How does a binder grip a patch of helix that is greasy and charged at once? This surface offers exposed aromatic rings beside a row of arginines, with a few acidic residues in between. A binder has to cover the rings, pair its own charges with the right partners, and avoid setting like charge against like.

The target is a DUF3263 domain-containing protein from Antrihabitans, and the binder is a nanobody that reaches it with three loops, CDR1 to CDR3. Nobody has made or tested any binder described here: the structures are modelled, and every effect on binding is a prediction. Residues are numbered sequentially along each chain.

Target sequence: MKNPENTSRLMLDFACSWRRFGGGPDEDIMVRFGLTAPEYFSRLEGIVKAGHHNLDEQTATEILKVCRRRLWTYRTGHDSLRAPA
Starting nanobody: QVQLVESGGGLVQPGGSLRLSCAASGFTGTPNNMGWYRQAPGKQRELVARFSNAGYTGYADSVKGRFTISGDNAKNTVYLQMNSLKPEDTAVYYCNAELRVSSGTWSYKDYWGQGTQVTVSS

The predicted pose of the binder on its target:
Amino acid sequence: MKNPENTSRLMLDFACSWRRFGGGPDEDIMVRFGLTAPEYFSRLEGIVKAGHHNLDEQTATEILKVCRRRLWTYRTGHDSLRAPA
Amino acid sequence: QVQLVESGGGLVQPGGSLRLSCAASGFTGTPNNMGWYRQAPGKQRELVARFSNAGYTGYADSVKGRFTISGDNAKNTVYLQMNSLKPEDTAVYYCNAELRVSSGTWSYKDYWGQGTQVTVSS
Repeated sequence: MKNPENTSRLMLDFACSWRRFGGGPDEDIMVRFGLTAPEYFSRLEGIVKAGHHNLDEQTATEILKVCRRRLWTYRTGHDSLRAPA
Repeated sequence: QVQLVESGGGLVQPGGSLRLSCAASGFTGTPNNMGWYRQAPGKQRELVARFSNAGYTGYADSVKGRFTISGDNAKNTVYLQMNSLKPEDTAVYYCNAELRVSSGTWSYKDYWGQGTQVTVSS
């Protein structure tokens, strides 16, 4: 039986490790969480915005920026090296 | 006392190479990642390259293919090999190290060196 709080902490731990490296490879996300990257980043954005976490403000901001950049890429269907600034 | 000491800056002609080093001391553990930023006069500081303690790297688009970041875990040292240098690479280069300050929360602290000047000019 999975503990939802424990799952959120594992996602945040992964996000913190990867926030300054583009958010993490799609393959690693699938292996660790069983989620596609769009699903992962959508959930991650929700967790951070809900504010029930022990992230400092700068770290939360950096994670949200990564989520927005990654989700923009999937919506455009484009391999975007030119994601919005 | 945590210290980051940069070295290897200098004057070089366009197309030349330089190798920057950053030695970290006074840490009670291994930095989560280390990297290089640069700042030209009148401009904002920007990321150049970053290297994690797990071996992941990241580069600014403007330096991909020309700059290589690497680390020596035994010496808490990170290096930046800069090849095919251009005048627009002229800047003060700052070493950065990120440490996790608490295992119970996701809190991180950035440490910065004093900077080393890189000048690319004919």

In the starting model, CDR3 does much of the work. Binder W106 sits among target R9, L12, D13, C16, N54 and L55, while Y108 covers C16, R19 and T59. Binder E98 and D110 form salt bridges with target arginines. CDR2 lies over target F21 and W18. This starting design is the first reference.

What consequence do the changes G58N, G104Q, T105Y and S107I, made together, have for the binding of the nanobody to the target? In the reference, T105 rests against target N54. The other three make only slight contact: G58 with F21, G104 with N54 and S107 with D56.

Prediction: binding becomes weaker, and the reference stays. The model finds no reliable placement for this design, so its new contacts can't be read. Perhaps the larger side chains crowd a closely fitted loop, but four changes at once leave no single culprit.

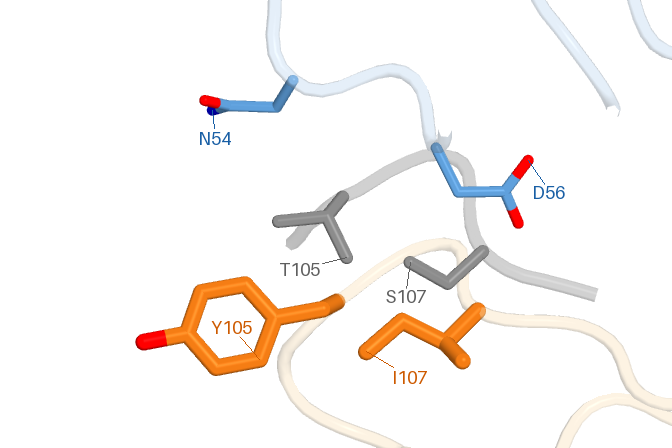
T105Y and S107I near target N54 and D56, with the old side chains in gray, the new ones in orange and the target's residues in blue, laid onto the earlier design's pose. Dashes in these pictures mark polar contacts in a single prediction; the text counts only contacts that most of the models share.

Statement: N33S would impair recognition of the target. True? N33 is in CDR1, where its side chain lies against target F21.

Prediction: not true; recognition would improve, and N33S joins the reference. Yet S33 has only a light touch on F21, and the salt bridge between binder R100 and target D13 disappears. Binder D110 gains a hydrogen bond to target Q58. That is a mixed balance, and the contacts alone don't explain the gain.

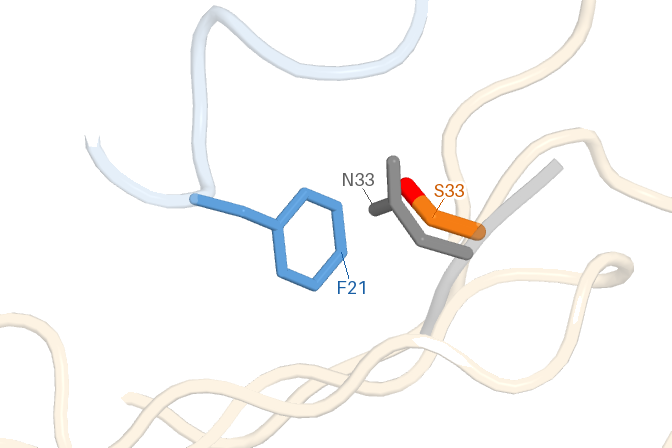
N33S beside target F21.

Would you be able to tell me whether S33A damages the interface between this nanobody and the target? It removes the hydroxyl from the new serine, which just grazes F21.

Prediction: yes, binding likely suffers, so S33 stays. No dependable pose emerges. The lost hydroxyl may matter, since alanine is otherwise close to serine in size, but no modelled contact shows what it was doing.

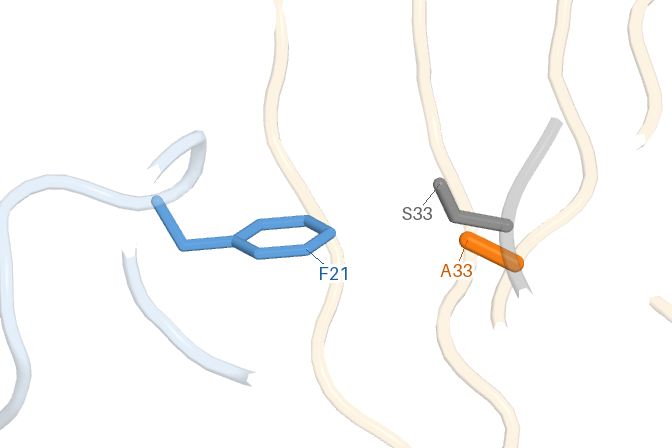
S33A beside target F21.

What consequence does G58I have for the binding of the nanobody to the target? G58 is in CDR2 and, having no side chain, offers target F21 very little.

Prediction: binding becomes stronger, and I58 enters the reference. The isoleucine now lies against F21, and binder S33 makes fuller contact with the same ring. The likely reason is simple: a greasy side chain suits a greasy aromatic neighbor.

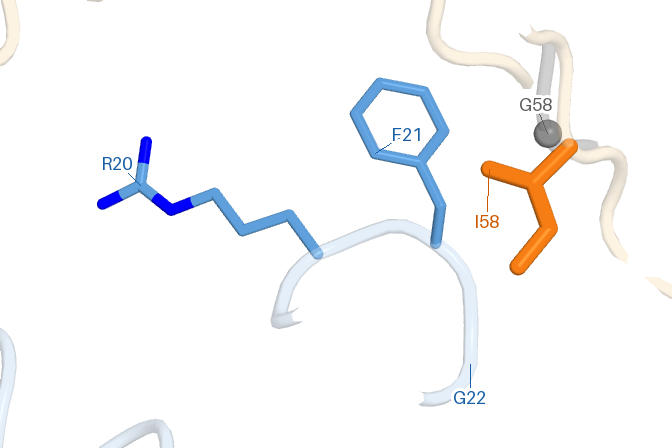
G58I near target R20, F21 and G22.

Statement: R50K, I58F, S107F and Y108D, made together, would impair recognition of the target. True? R50 lies along target R20 and F21, despite sharing its positive charge with R20. I58 covers F21, and S107 brushes D56. Y108 covers C16, R19 and T59, and its backbone hydrogen-bonds to D56.

Prediction: true, recognition would be severely impaired, and the reference is kept. The placement can't be trusted, so the contacts of this design stay unknown. One plausible contributor is Y108D, which swaps a broad ring for a small acid, though the grouping prevents a firm assignment.

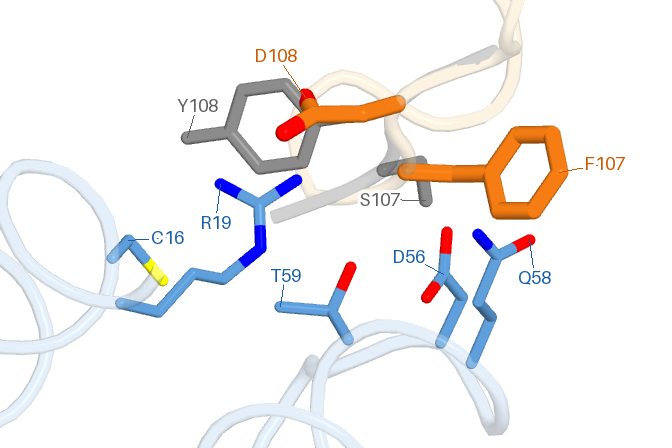
Y108D and S107F near target C16, R19, D56, Q58 and T59, laid onto the earlier design's pose.

Would you be able to tell me whether R50Y damages the interface between this nanobody and the target? This change tests R50 alone, replacing its long charged chain over R20 and F21 with an aromatic ring.

Prediction: yes, binding likely suffers badly, and R50 remains. Y50 still reaches F21, but the whole pose shifts. Binder L47 gains contact with F21, and Y56 gains F14 and a hydrogen bond to R32. Meanwhile S33 and S52 leave F21, and E98 loses its contact with R20. The new ring may force the loops to rearrange; the contact tally alone doesn't account for so large a drop.

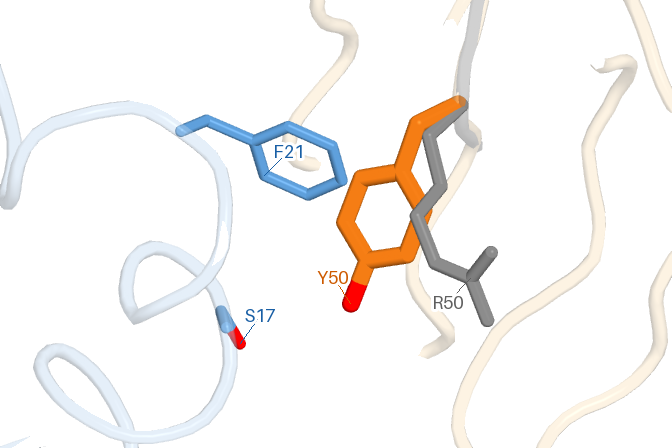
R50Y near target S17 and F21, with the old binder laid onto the new pose.

What consequence do F51K, T57Y, S107N and Y108Q, made together, have for the binding of the nanobody to the target? F51 and T57 each make a light contact with target F21, and S107 does the same with D56. Y108 holds its broad contact with C16, R19 and T59, plus the backbone hydrogen bond to D56.

Prediction: binding becomes weaker, and the reference is unchanged. K51 and Y57 still only skim F21. N107 lightly meets N54, L55 and D56, while Q108 keeps just faint contact with R19, D56 and T59. Elsewhere, E98 loses R20, T105 loses N54, and W106 loses its backbone hydrogen bond with D56. Glutamine's lack of a ring may explain the thinner contact at 108, but the overall loss belongs to the group.

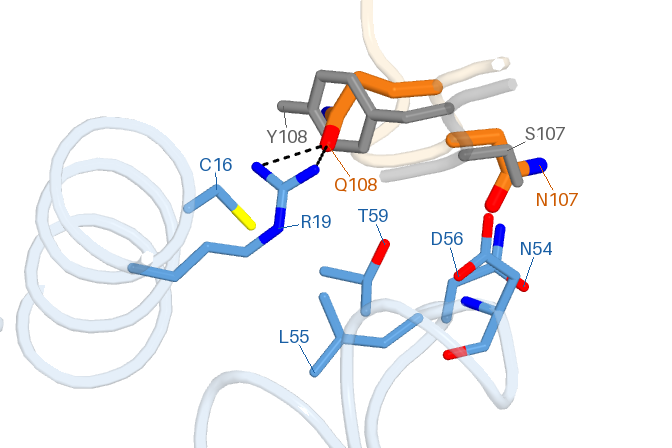
Y108Q and S107N near target C16, R19, N54, L55, D56 and T59.

Statement: R50Q would impair recognition of the target. True? R50 is again the arginine lying over R20 and F21, and glutamine removes its charge.

Prediction: true, recognition would be impaired, so arginine stays. Q50 keeps F21 but gives up R20. Binder R100 regains its salt bridge with D13, while W106 loses packing on D13 and D110 loses its hydrogen bond to target Q58. Glutamine's shorter side chain probably covers less of the target here.

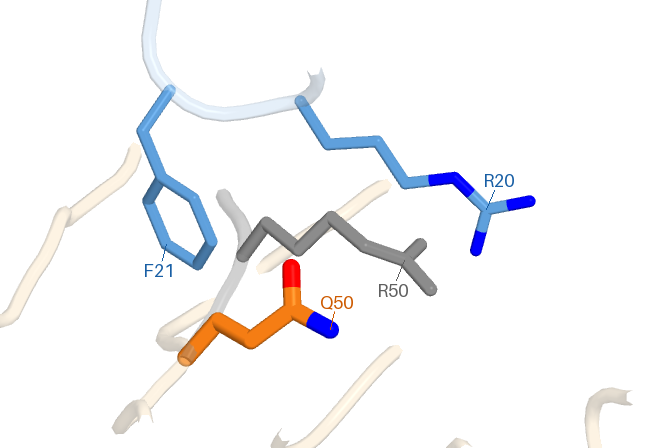
R50Q near target R20 and F21.

Would you be able to tell me whether N32T and W106Y, made together, damage the interface between this nanobody and the target? N32, in CDR1, has no steady contact with the target. W106 fills the space between R9, L12, D13, C16, N54 and L55, with a hydrogen bond to D13 and backbone pairing with N54 and D56.

Prediction: no, the pair likely benefits binding, and both changes enter the reference. T32 still has no steady contact. Y106 gives up R9 but keeps the other neighbors and all the hydrogen bonds. Tyrosine evidently preserves the aromatic and polar character of this spot, though the contacts don't show where the improvement comes from.

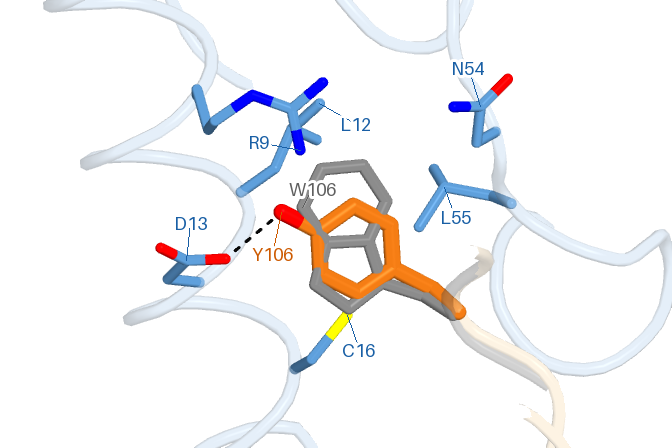
W106Y near target R9, L12, D13, C16, N54 and L55.

What consequence do Y56D, T105S, Y108K and D110F, made together, have for the binding of the nanobody to the target? Y56 leans on W18 and F21, T105 on N54, and Y108 on C16, R19 and T59. D110 has a salt bridge with target R20 and a hydrogen bond to target Q58.

Prediction: binding becomes much weaker, and the reference holds its place. The model can't settle on an arrangement. D110F necessarily removes the acid that pairs with R20, which may contribute, but three other changes come with it.

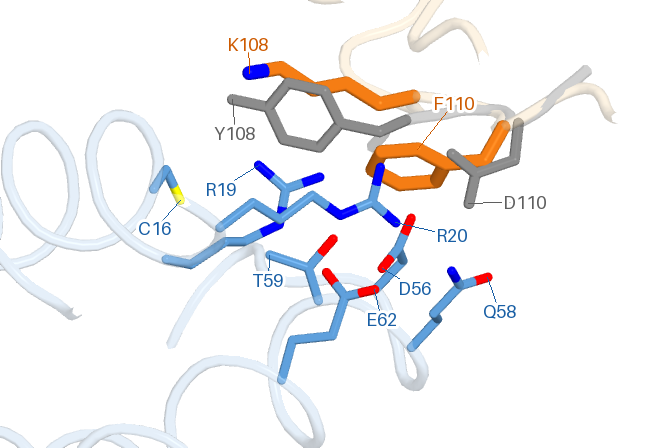
Y108K and D110F near target C16, R19, R20, D56, Q58, T59 and E62, laid onto the earlier design's pose.

Statement: G29S and Y106W, made together, would impair recognition of the target. True? G29, in CDR1, has no steady contact with the target. Y106 sits among L12, D13, C16, N54 and L55 and hydrogen-bonds to D13.

Prediction: not true; recognition stays steady, and with no gain the reference doesn't change. S29 remains without steady contact. W106 recovers R9 and keeps the hydrogen bonds. Both rings seem able to fill this space and meet D13.

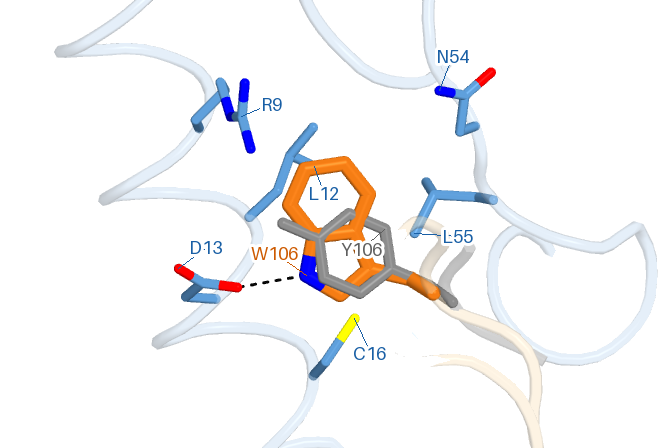
Y106W near target R9, L12, D13, C16, N54 and L55.

Would you be able to tell me whether Y108K, now on its own, damages the interface between this nanobody and the target? It replaces the ring over C16, R19 and T59.

Prediction: yes, binding likely suffers badly, and Y108 stays. There is no trustworthy pose to inspect. Lysine lacks the aromatic surface and brings a positive charge towards target R19, a poor match on both counts.

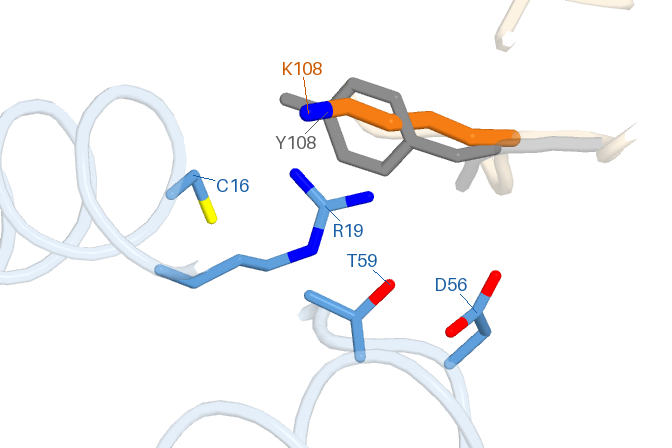
Y108K near target C16, R19, D56 and T59, laid onto the earlier design's pose.

What consequence does F51E have for the binding of the nanobody to the target? F51, in CDR2, makes only marginal contact with target F21.

Prediction: none to speak of; binding is about unchanged, and the reference keeps F51. E51 grazes F21 just as lightly. A side chain that contributes so little contact can probably be exchanged at little cost.

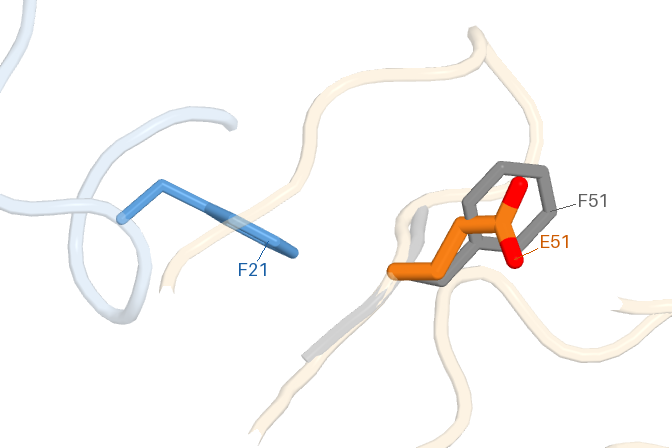
F51E near target F21.

Statement: S52R, Y56F, I58L and Y106H, made together, would impair recognition of the target. True? S52 and I58 both contact F21, and Y56 covers W18 and F21. Y106 holds its pocket of L12, D13, C16, N54 and L55, including the hydrogen bond to D13.

Prediction: true, recognition would be severely impaired, and none of the four is kept. The modelled placement is unreliable. S52R may add unwelcome positive charge near the target's arginines, but nothing here separates its effect from the others.

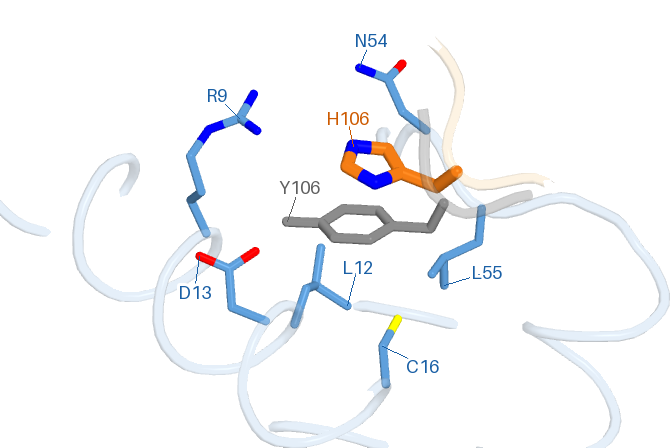
Y106H near target R9, L12, D13, C16, N54 and L55, laid onto the earlier design's pose.

Would you be able to tell me whether F51Y, S52M, Y56T and T57S, made together, damage the interface between this nanobody and the target? All four are in CDR2. F51 and T57 touch F21 lightly, S52 rests on F21, and Y56 covers W18 and F21.

Prediction: no, the group likely benefits binding, and all four changes join the reference. The pose shifts. M52 now spans S17, W18 and F21, while T56 hydrogen-bonds to D28 through both backbone and side chain. Y51 and S57 have no steady contact. Binder A54 gains a backbone hydrogen bond to W18, I58 reaches W18, and T32 meets S17. In exchange, S33 leaves F21 and R50 leaves R20. Methionine's longer, greasy chain plausibly suits the aromatic patch, but the credit is shared.

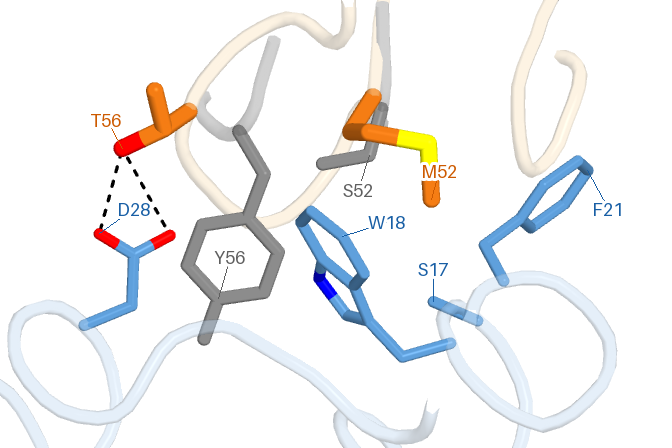
Y56T and S52M near target S17, W18, F21 and D28, with the old binder laid onto the new pose.

What consequence does Y108H have for the binding of the nanobody to the target? Y108 still covers C16, R19 and T59 in the new reference.

Prediction: binding becomes much weaker, and tyrosine is retained. H108 keeps only C16. R100 gains a salt bridge with D13 and T56 gains W18, but A54 and T56 lose their backbone hydrogen bonds to W18 and D28. Histidine is aromatic too, so its smaller size is a likely part of the problem.

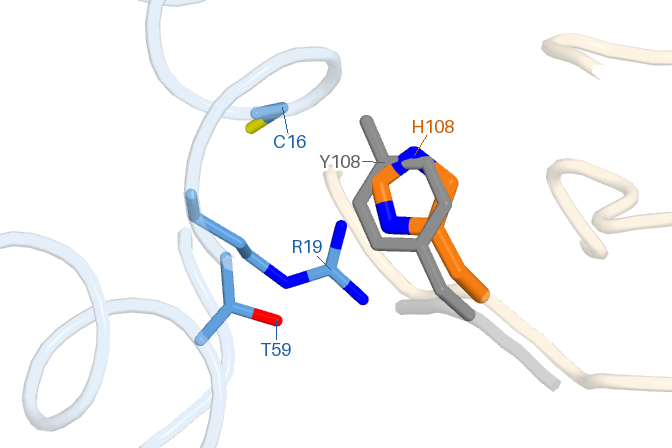
Y108H near target C16, R19 and T59.

Statement: A54R would impair recognition of the target. True? A54 is in CDR2, and its backbone hydrogen-bonds to target W18.

Prediction: not true; recognition stays about steady, and the reference keeps alanine. R54 lies along target R32, like charge beside like, and the bond to W18 is gone. T56 gains W18 but loses its backbone bond to D28. Gains and losses may roughly cancel.

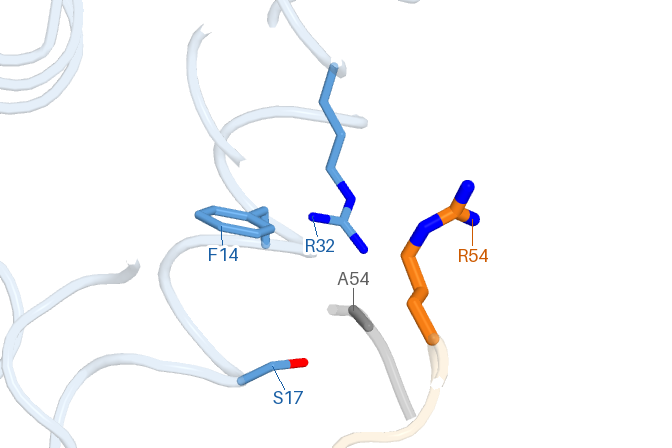
A54R near target F14, S17 and R32.

Would you be able to tell me whether I58G and Y106W, made together, damage the interface between this nanobody and the target? I58 covers W18 and F21. Y106 keeps its usual neighbors and hydrogen bonds, with an added backbone bond to T59.

Prediction: yes, binding likely suffers badly, and both residues stay as they were. G58 merely skims F21. W106 regains R9 but loses the bond to T59, and T105 gains N54. T32 loses S17, while A54 and T56 lose their backbone bonds. Since tryptophan at 106 was tolerated alongside G29S, the missing isoleucine is the likelier cause, though this pairing doesn't prove it.

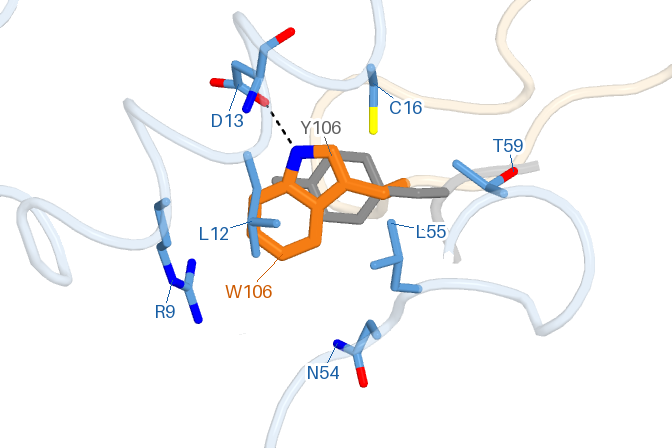
Y106W near target R9, L12, D13, C16, N54, L55 and T59.

What consequence does Y106F have for the binding of the nanobody to the target? The change removes just the hydroxyl from Y106, the residue that hydrogen-bonds to D13.

Prediction: binding becomes weaker, and Y106 remains. F106 keeps L12, D13, C16 and L55 and its backbone bonds, but loses the hydrogen bond to D13 and the packing on N54. A54 also loses its bond to W18. Phenylalanine has no polar group to offer D13, which fits the decline.

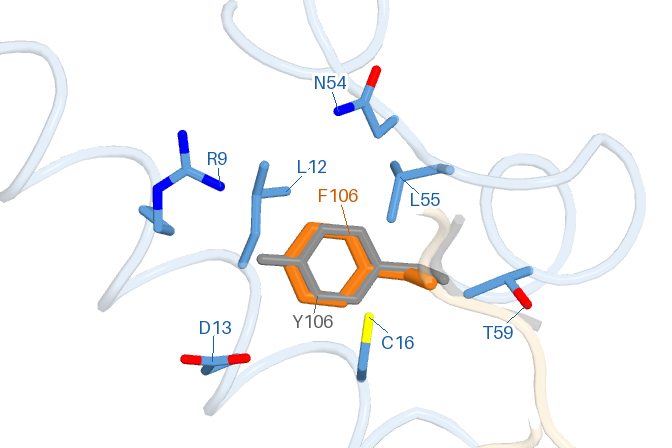
Y106F near target R9, L12, D13, C16, N54, L55 and T59.

The best design overall is therefore the reference formed by the CDR2 group F51Y, S52M, Y56T and T57S, on top of N33S, G58I, N32T and W106Y. It is predicted to bind far better than the starting nanobody.

Final nanobody: QVQLVESGGGLVQPGGSLRLSCAASGFTGTPTSMGWYRQAPGKQRELVARYMNAGTSIYADSVKGRFTISGDNAKNTVYLQMNSLKPEDTAVYYCNAELRVSSGTYSYKDYWGQGTQVTVSS

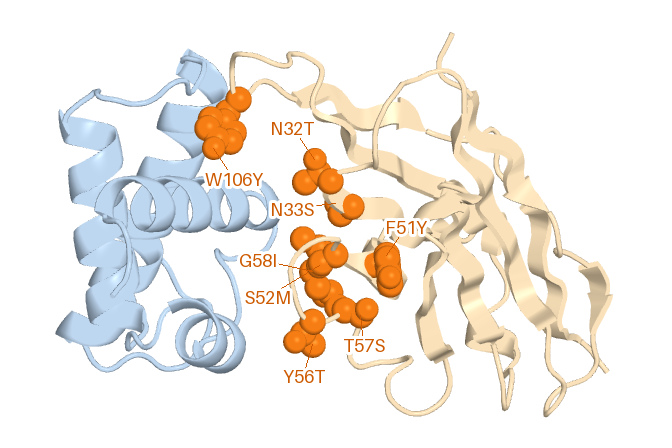
The whole final complex, with the target in pale blue, the binder in pale orange and the side chains that differ from the start as orange spheres.

What does this target want from a binder? The predictions favor a large aromatic anchor at 108, over C16, R19 and T59. Tyrosine is the best residue tried: lysine and histidine each cost a great deal alone, and aspartate and glutamine appear only in losing groups. Position 106 favors an aromatic ring that can also hydrogen-bond to D13. Tyrosine and tryptophan both serve, while phenylalanine falls short.

In CDR2, a greasy side chain at 58 suits F21 and W18. Isoleucine is clearly favored over glycine; phenylalanine, leucine and asparagine were seen only in losing groups. M52 and T56 look useful against the aromatic patch and D28, but they arrived together, so their separate worth is unknown. Arginine at 50 is worth keeping, since tyrosine and glutamine each weaken predicted binding, even though its contact with R20 is absent from the final model. At 33, serine is preferred to both asparagine and alanine, for reasons the contacts don't reveal.

Acids at 98 and 110 pair with the target's arginines and make sense to preserve, although neither was tested alone. Positions 51 and 54 look more forgiving, as F51E and A54R change little. The things to avoid are a positive charge at 108 beside R19, a bare glycine at 58, and a ring at 106 with nothing polar to offer D13.